# Antibody design against a Bifidobacterium helix-turn-helix protein

The target is a helix-turn-helix domain-containing protein from Bifidobacterium, possibly just one domain of it. The site is mostly helical, mixing charged side chains with nonpolar patches.

Target: MTVRNRNNARNSIDRPVMVKIGGIIKQLRKSLTDVNPPTREGFINAGSDLGLPADWITEKSLANIENGLNMPSLRTLYNLSIALQTDTTDLFVKISRAFLNDDKRKPTNGQTKQ

Starting antibody Fv: VH: QVQLTESGPGLVAPSQSLSITCTVSGFSITRSDLHWVRQPPGKGLEWLVVIDIFDDKDYNSALKSRLSISKDNSKSQVFLKMNSLQTDDTAMYYCARMDNDVYWGQGTTLTVSS VL: DIELTQSPATLSVTPGDSVSLSCRASQSIDFVLHWYQQKSHESPRLLIKYANSLMSGIPSRFSGSGSGTDFTLSINSVETEDFGMYFCQQQLRGPATFGGGTKLEIK

Predicted complex (target, then binder):
Amino acid sequence: MTVRNRNNARNSIDRPVMVKIGGIIKQLRKSLTDVNPPTREGFINAGSDLGLPADWITEKSLANIENGLNMPSLRTLYNLSIALQTDTTDLFVKISRAFLNDDKRKPTNGQTKQ
Amino acid sequence: QVQLTESGPGLVAPSQSLSITCTVSGFSITRSDLHWVRQPPGKGLEWLVVIDIFDDKDYNSALKSRLSISKDNSKSQVFLKMNSLQTDDTAMYYCARMDNDVYWGQGTTLTVSS
Amino acid sequence: DIELTQSPATLSVTPGDSVSLSCRASQSIDFVLHWYQQKSHESPRLLIKYANSLMSGIPSRFSGSGSGTDFTLSINSVETEDFGMYFCQQQLRGPATFGGGTKLEIK
């Protein structure tokens, strides 16, 4: 698991977008019909059958991502697109839309240049 | 194989309401966003509305007050309603999946005429 | 809402000509721009996804380029089956929108 600052994620203005990203990943996983058992562990094992390395993600890391507690790395997101059996670019665009929609919620006066 | 099939009333009088059903086979509507698009005779494509995998909706802003969308996951059906029809609502109405592989229905014609 | 402006509205060519169709967005849509072909009495057919990704089964004479607000569909050596309508669509920002279309017709 990549080390991340969980306090920033939980308390950050990005918490709503992380919950949305996690929800997208979770719904796509749960909608798969060829995962046995239909659990996070079964999904992780099925990813290896699709060509991913044996330890491409831990169950805890996947749970944290799905629950909006951790932002996935680019590598993890790419691997997730394979295991979720969805187009990689489509998944990245869904995530981009989650950020764009969250930007509509944030006051523009409150944004500072980073 | 993936198939989307629209069915609707064909001919409707002005001021009445449209109800069109899209019946889907070959994929689960819990994994994809479902869109409605219309095309008036001899004119271009006009995007109407989408329902996403969480049943969240986004509408064509000019038509939002007249449109509603819903789906029934158990029947693999998506429903479009449009109120207060006028003659310029005459068009071919399509349902479509636009993520992963793109699929369009064959469309159903609506004529609004007295 | 994002406005997509396609130009020209009509493009008259002889088979064998090479052509470019323009699509301009009223604000940046990054690379999330798709190109459709539509022949008379048919549903639209996706040619190019995400500005430049040619769909399986689409001839290599079709190509796409651009990002941000300015996008181009190119057809190298137009064939008779290429005549019809061409639409661009953006799907980055809701509501999704289509351009007004370009009619490619035989001169």
């Amino acid at each position: 698991m990549t080390v991340r600052n969980r306090n920033n994620a939980r308390n950050s203005i990005d918490r709503p977008v992380m919950v949305k990203i996690g929800g997208i990943i979770k719904q796509l996983r749960k909608s798969l019909t060829d995962v046995n058992p239909p659990t996070r562990e079964g999904f992780i094992n099925a990813g290896s059958d699709l060509g991913l390395p044996a330890d491409w993600i831990t169950e805890k890391s996947l749970a944290n991502i799905e629950n909006g507690l951790n932002m996935p790395s680019l590598r993890t997101l790419y691997n997730l697109s394979i295991a979720l059996q969805t187009d990689t670019t489509d998944l990245f665009v869904k995530i981009s839309r989650a950020f764009l929609n969250d930007d509509k919620r944030k006051p523009t006066n409150g944004q500072t240049k980073q | 194989q993936v198939q989307l099939t629209e069915s609707g009333p064909g001919l409707v009088a002005p001021s009445q309401s449209l109800s069109i059903t899209c019946t889907v086979s070959g994929f689960s509507i819990t994994r994809s966003d479902l869109h409605w698009v219309r095309q008036p005779p001899g004119k271009g494509l006009e995007w109407l509305v989408v329902i996403d995998i969480f049943d969240d909706k986004d509408y064509n802003s000019a038509l939002k007050s007249r449109l509603s969308i819903s789906k029934d996951n158990s029947k693999s059906q998506v429903f479009l309603k449009m109120n207060s029809l006028q003659t310029d609502d005459t068009a071919m109405y399509y349902c479509a999946r636009m993520d992963n592989d793109v699929y369009w229905g064959q469309g159903t014609t609506l004529t609004v005429s007295s | 809402d994002i406005e997509l402006t396609q130009s020209p509205a009509t493009l008259s060519v002889t088979p064998g000509d090479s052509v470019s169709l323009s699509c301009r967005a009223s604000q940046s849509i990054d690379f999330v721009l798709h190109w459709y072909q539509q022949k008379s009495h048919e549903s639209p057919r996706l040619l190019i996804k995400y500005a430049n990704s040619l769909m399986s089964g689409i001839p290599s004479r079709f190509s796409g380029s651009g990002s941000g607000t300015d996008f181009t569909l190119s057809i190298n050596s137009v064939e008779t089956e290429d005549f019809g309508m061409y639409f661009c669509q953006q799907q980055l920002r809701g509501p999704a929108t289509f351009g007004g279309g370009t009619k490619l017709e035989i001169k």

Numbering runs sequentially along each chain. All structures and binding outcomes here were predicted, not measured. Each step was built on the incumbent, the best design up to then.

## Step 1: heavy-chain R31P/D33G

Heavy-chain Arg31 lay against target Leu28, Ser31 and Leu32, hydrogen-bonding to Ser31 and the Leu28 and Leu84 backbones. Heavy-chain Asp33 paired with target Lys94. Predicted binding by the variant trailed the incumbent's badly. No reliable pose emerged, plausibly because proline and glycine cannot supply those side-chain bonds.

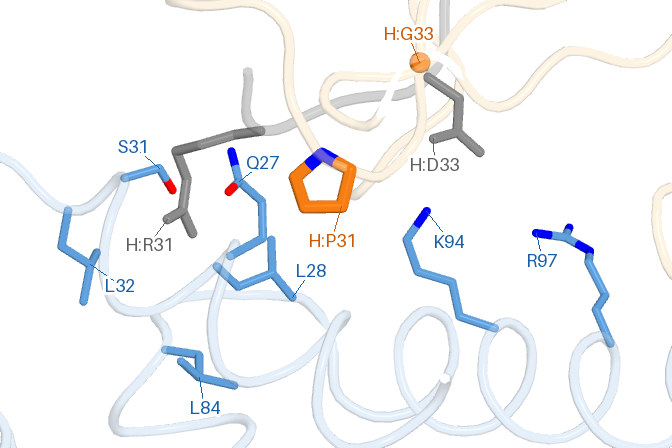
Heavy-chain R31P/D33G overlaid on the incumbent's pose near target Leu28, Ser31, Leu84 and Lys94, with old side chains gray, new ones orange and target residues blue. These views use one predicted model apiece and draw its polar contacts as dashes; a bond that most other predictions lack is treated as absent in the text.

## Step 2: heavy-chain D99N, light-chain V32F

Heavy-chain Asp99 formed another salt bridge to target Lys94, and light-chain Val32 touched target Val93. The binder carrying both replacements greatly underperformed the incumbent in the prediction. Its placement was uncertain; lost charge or added bulk could have been responsible.

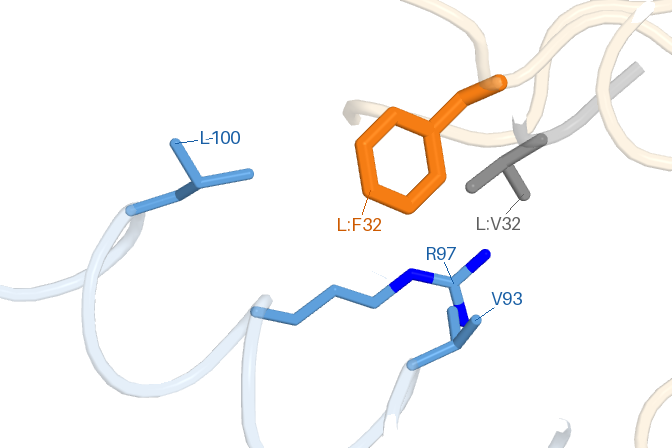
Light-chain V32F near target Val93, Arg97 and Leu100.

## Step 3: heavy-chain N100Y

Heavy-chain Asn100 hydrogen-bonded to target Thr86 and the Asp87 backbone, and through its own backbone to Asp90. With tyrosine there, binding was expected to be poorer. The ring rested on Asp87, but only the Asp90 bond survived, and heavy-chain Asp99 lost its bridge to target Lys94. A small amide apparently suited this loop better.

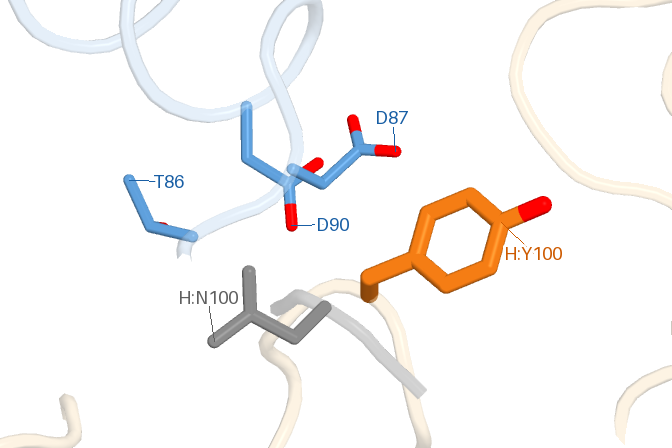
Heavy-chain N100Y near target Thr86, Asp87 and Asp90.

## Step 4: heavy-chain R31H/N100Q

Heavy-chain Arg31 and Asn100 both hydrogen-bonded to the target backbone, at Leu28 and Leu84, and at Asp87, respectively. These replacements severely undermined the modelled interaction, leaving no dependable pose. Histidine is shorter than arginine and glutamine longer than asparagine, so either may have misplaced its polar groups.

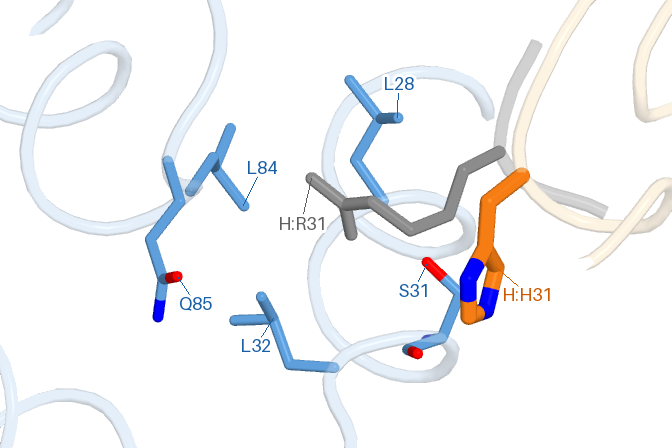
Heavy-chain R31H overlaid on the incumbent's pose near target Leu28, Ser31 and Leu84.

## Step 5: heavy-chain R31E/D33T/F54Y, light-chain G94P

Besides heavy-chain Arg31 and Asp33, this step changed heavy-chain Phe54, which covered target Lys20, Gly23, Ile24 and Gln27, and light-chain Gly94, which grazed target Lys104. Computed binding fell far behind the incumbent's. The complex was poorly defined, perhaps because glutamate cannot donate hydrogen bonds to backbone carbonyls and threonine cannot form a salt bridge.

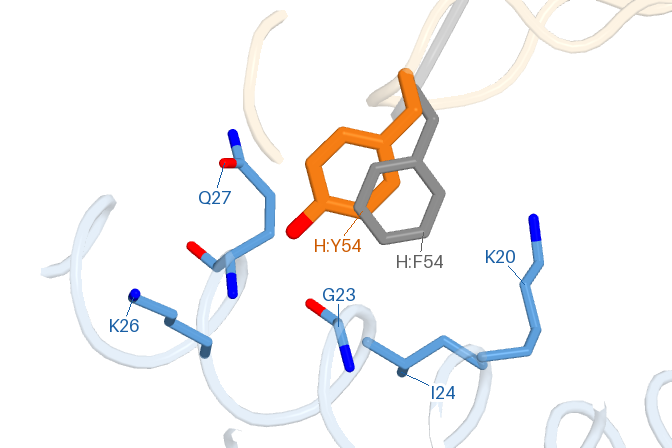
Heavy-chain F54Y overlaid on the incumbent's pose near target Lys20, Gly23, Ile24 and Gln27.

## Step 6: light-chain Y50M/R93I

Light-chain Tyr50 lay across target Thr89, Asp90 and Val93 and hydrogen-bonded to Asp90; light-chain Arg93 only brushed target Leu100. This binder was predicted to perform much worse than the incumbent and had no settled pose. Losing the tyrosine's ring and hydroxyl seemed the likelier cause.

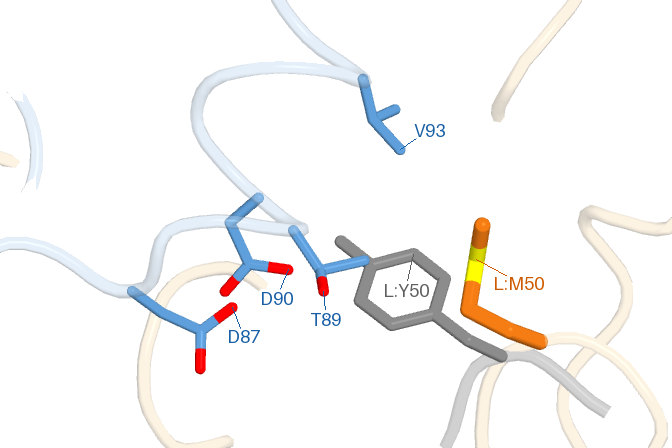
Light-chain Y50M near target Thr89, Asp90 and Val93.

## Step 7: heavy-chain D99E, light-chain L92V

Heavy-chain Asp99 paired with target Lys94, while light-chain Leu92 met target Leu100. With both replaced, binding was expected to be far poorer. No trustworthy pose resulted, and the contacts did not explain why such conservative changes cost so much.

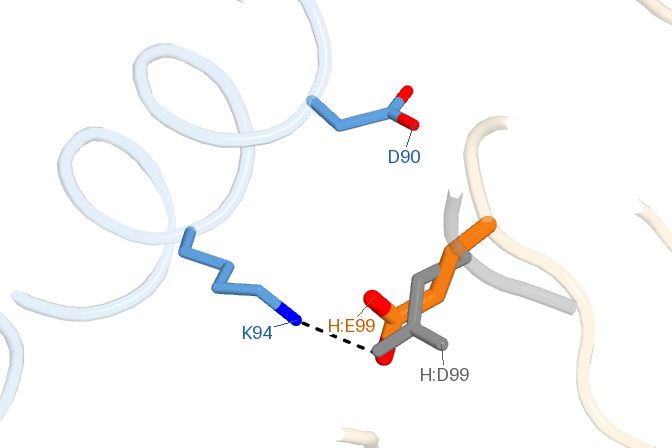
Heavy-chain D99E near target Asp90 and Lys94.

## Step 8: heavy-chain I53T/N100H

Heavy-chain Ile53 sat against target Gln27 and Leu28, and heavy-chain Asn100 bonded to the target's Thr86–Asp87 loop. The pair undermined the predicted interaction. Thr53 scarcely reached Gln27, and His100 touched Thr86 without the loop hydrogen bonds, though its backbone still bonded to Asp90. Heavy-chain Phe54 also left target Ile24. Both thinner packing and lost bonds probably contributed.

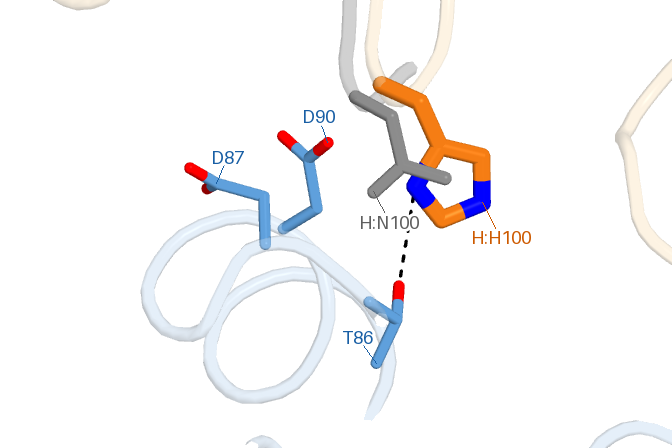
Heavy-chain N100H near target Thr86, Asp87 and Asp90.

## Step 9: heavy-chain D33S/F54L, light-chain R93K/G94D

Heavy-chain Asp33 bridged to target Lys94 and heavy-chain Phe54 covered the target helix around Gly23; light-chain Arg93 and Gly94 made only glancing contacts. Modelled binding lagged far behind the incumbent's, with no credible pose. The missing Asp33 charge was one suspect among four replacements.

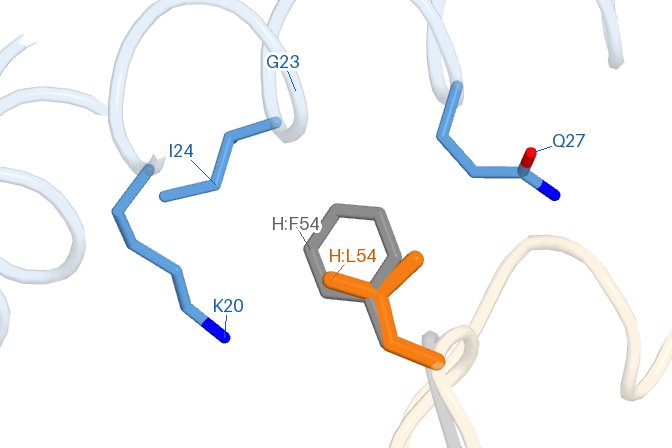
Heavy-chain F54L overlaid on the incumbent's pose near target Lys20, Gly23, Ile24 and Gln27.

## Step 10: heavy-chain D58Y, light-chain G94Y

Heavy-chain Asp58 had no persistent target contact, and light-chain Gly94 just skimmed target Lys104. The binder with two new tyrosines outperformed the incumbent in predicted binding and replaced it.

Tyr58 hydrogen-bonded to target Asn101, while Tyr94 rested against and hydrogen-bonded to target Arg97. Heavy-chain Asp33 gained a bridge to Arg97 and heavy-chain Ile53 reached target Ile24, although light-chain Arg93 approached the like-charged target Lys104. Together, the tyrosines apparently widened the interface from nearly idle positions.

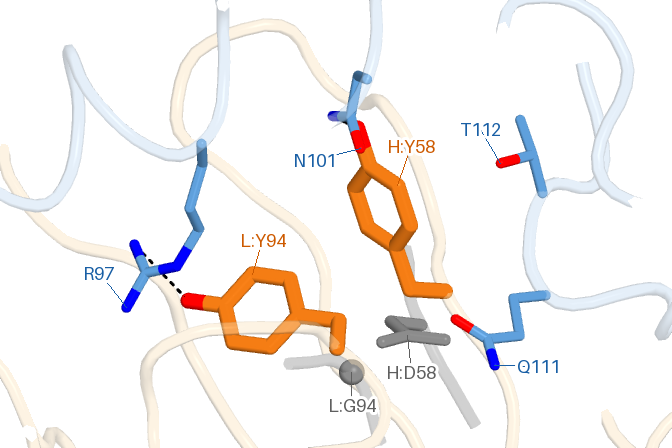
Light-chain G94Y and heavy-chain D58Y near target Arg97 and Asn101.

## Step 11: heavy-chain R31I/D56L/Y59W, light-chain Y50Q

Heavy-chain Arg31 now also bonded to the target's Gln85 backbone, heavy-chain Asp56 paired with target Lys20, and heavy-chain Tyr59 had no lasting contact. Light-chain Tyr50 touched target Thr89 and Val93 and bonded to Asp90. After these replacements, binding was expected to be much poorer. The pose was unresolved, probably because several polar contacts were disrupted at once.

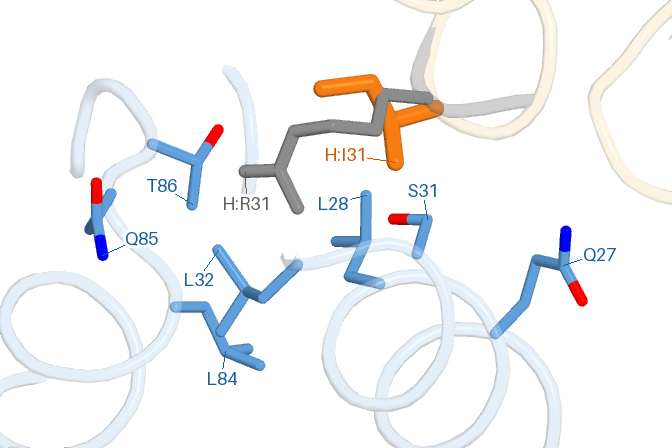
Heavy-chain R31I overlaid on the incumbent's pose near target Leu28, Ser31, Leu84 and Gln85.

## Step 12: heavy-chain R31Q/K57W/Y59Q, light-chain V32Y

Heavy-chain Arg31 held its hydrogen-bond network and light-chain Val32 touched target Val93; heavy-chain Lys57 and Tyr59 made no regular contact. The changes greatly weakened the computed interaction, and no convincing pose remained. Glutamine may have lacked arginine's reach, or a ring at light-chain 32 may have crowded the interface.

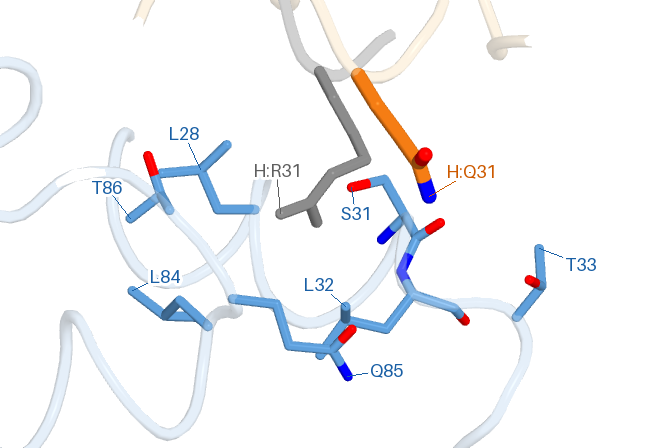
Heavy-chain R31Q overlaid on the incumbent's pose near target Leu28, Ser31, Leu84 and Gln85.

## Step 13: heavy-chain D52E

Heavy-chain Asp52, initially bridged to target Lys20, hardly touched it in the incumbent. Predicted binding by the D52E variant surpassed the incumbent's, and it was carried forward.

Glu52 restored the bridge, presumably through its extra methylene. The pose shifted: heavy-chain Tyr58 bonded to target Lys20 and leaned on Asn101, and light-chain Arg93 moved clear of target Lys104. Heavy-chain Arg31 and Phe54 lost contact with target Leu32 and Ile24, respectively.

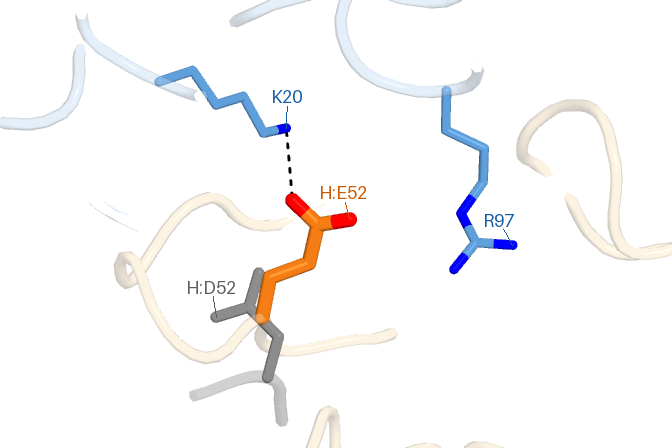
Heavy-chain D52E near target Lys20 and Arg97.

## Step 14: heavy-chain I53L/F54L

Heavy-chain Ile53 now touched target Ile24 and Leu28, and heavy-chain Phe54 touched target Lys20 and Gly23. The double-leucine binder was predicted to outperform the incumbent and succeeded it.

Leu53 met target Gln27, Leu28 and Lys94, while Leu54 covered Gly23, Ile24 and Gln27. The pair seemed to fit this helix face more closely. F54L had also appeared in step 9, so its effect may have depended on the accompanying residues.

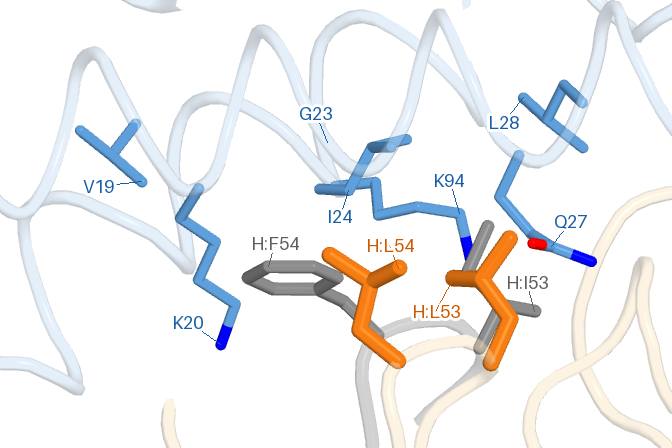
Heavy-chain I53L/F54L near target Gly23, Ile24, Gln27, Leu28 and Lys94.

## Step 15: heavy-chain T30R/L54V/D99E, light-chain A96F

In the heavy chain, the Thr30 backbone bonded to target Gln27, Leu54 covered the adjacent helix surface, and Asp99 paired with target Lys94. Light-chain Ala96 had no consistent contact. With all four replaced, binding was expected to be better, and this became the incumbent.

Arg30 and Glu99 kept their predecessors' bonds, Val54 touched target Lys20, Gly23 and Ile24, and Phe96 reached target Arg97. Heavy-chain Arg31 regained target Leu32, while light-chain Tyr94 lost its Arg97 hydrogen bond. Aromatic packing against arginine may have helped, but no replacement was isolated. D99E, also present in step 7, was tolerated here.

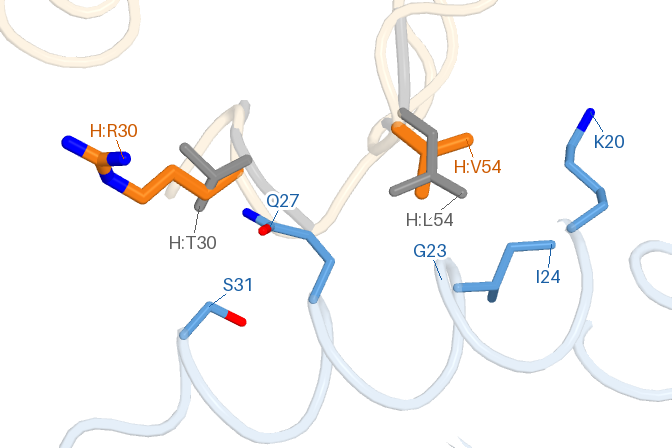
Heavy-chain T30R/L54V near target Lys20, Gly23, Ile24 and Gln27.

## Step 16: heavy-chain R31N, light-chain Y50L

Heavy-chain Arg31 still engaged target Leu28, Ser31, Leu32 and Leu84, and light-chain Tyr50 spanned target Thr89, Asp90 and Val93. Replacing them undermined the modelled interaction. Asn31 touched only Ser31 and Leu50 only Thr89, suggesting that the shorter side chains could not sustain the same packing and hydrogen bonds.

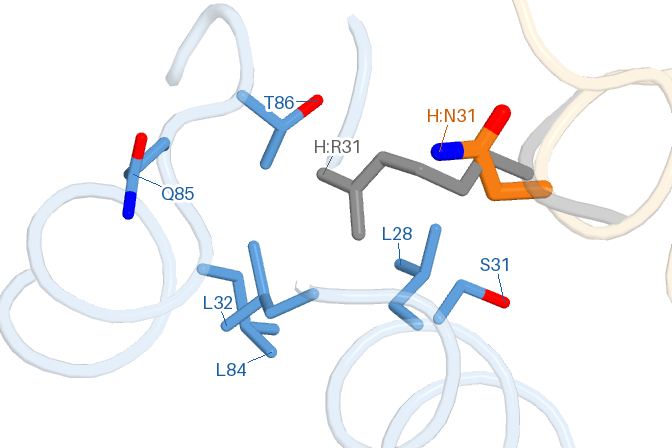
Heavy-chain R31N near target Leu28, Ser31, Leu32 and Leu84.

## The final design

The best design came from step 15 and carried heavy-chain T30R/D52E/I53L/F54V/D58Y/D99E and light-chain G94Y/A96F. Its predicted binding was far better than the starting antibody's, with a confidently modelled interface.

Final Fv: VH: QVQLTESGPGLVAPSQSLSITCTVSGFSIRRSDLHWVRQPPGKGLEWLVVIELVDDKYYNSALKSRLSISKDNSKSQVFLKMNSLQTDDTAMYYCARMENDVYWGQGTTLTVSS VL: DIELTQSPATLSVTPGDSVSLSCRASQSIDFVLHWYQQKSHESPRLLIKYANSLMSGIPSRFSGSGSGTDFTLSINSVETEDFGMYFCQQQLRYPFTFGGGTKLEIK

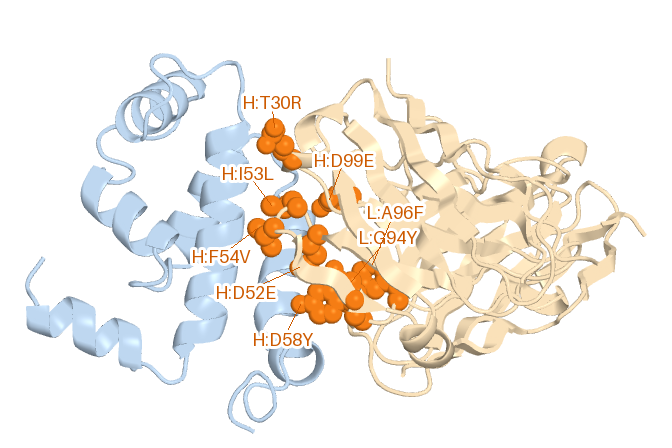
The final complex, with the target pale blue, the binder pale orange and side chains differing from the start as orange spheres.

## What the target wants

The predictions favored acidic partners for the target's lysines: heavy-chain Glu52 and Asp56 for Lys20, and heavy-chain Asp33 and Glu99 for Lys94. Aliphatic residues at heavy-chain 53 and 54 suited the target helix around Ile24 and Leu28. Aromatics at heavy-chain 58 and light-chain 94 and 96 extended the interface over target Asn101 and Arg97, beside light-chain Leu92 on target Leu100.

They also favored keeping heavy-chain Arg31 for its long reach to the target backbone, heavy-chain Asn100 for the loop at target Asp87, and light-chain Tyr50, alongside light-chain Lys49, for target Asp90. Every variant replacing Arg31, Asp33, Asn100 or Tyr50 fared worse, although only N100Y was tested alone. On similarly mixed evidence, the predictions argued against rings at light-chain 32, threonine at heavy-chain 53 and removing charges that face the target's lysines.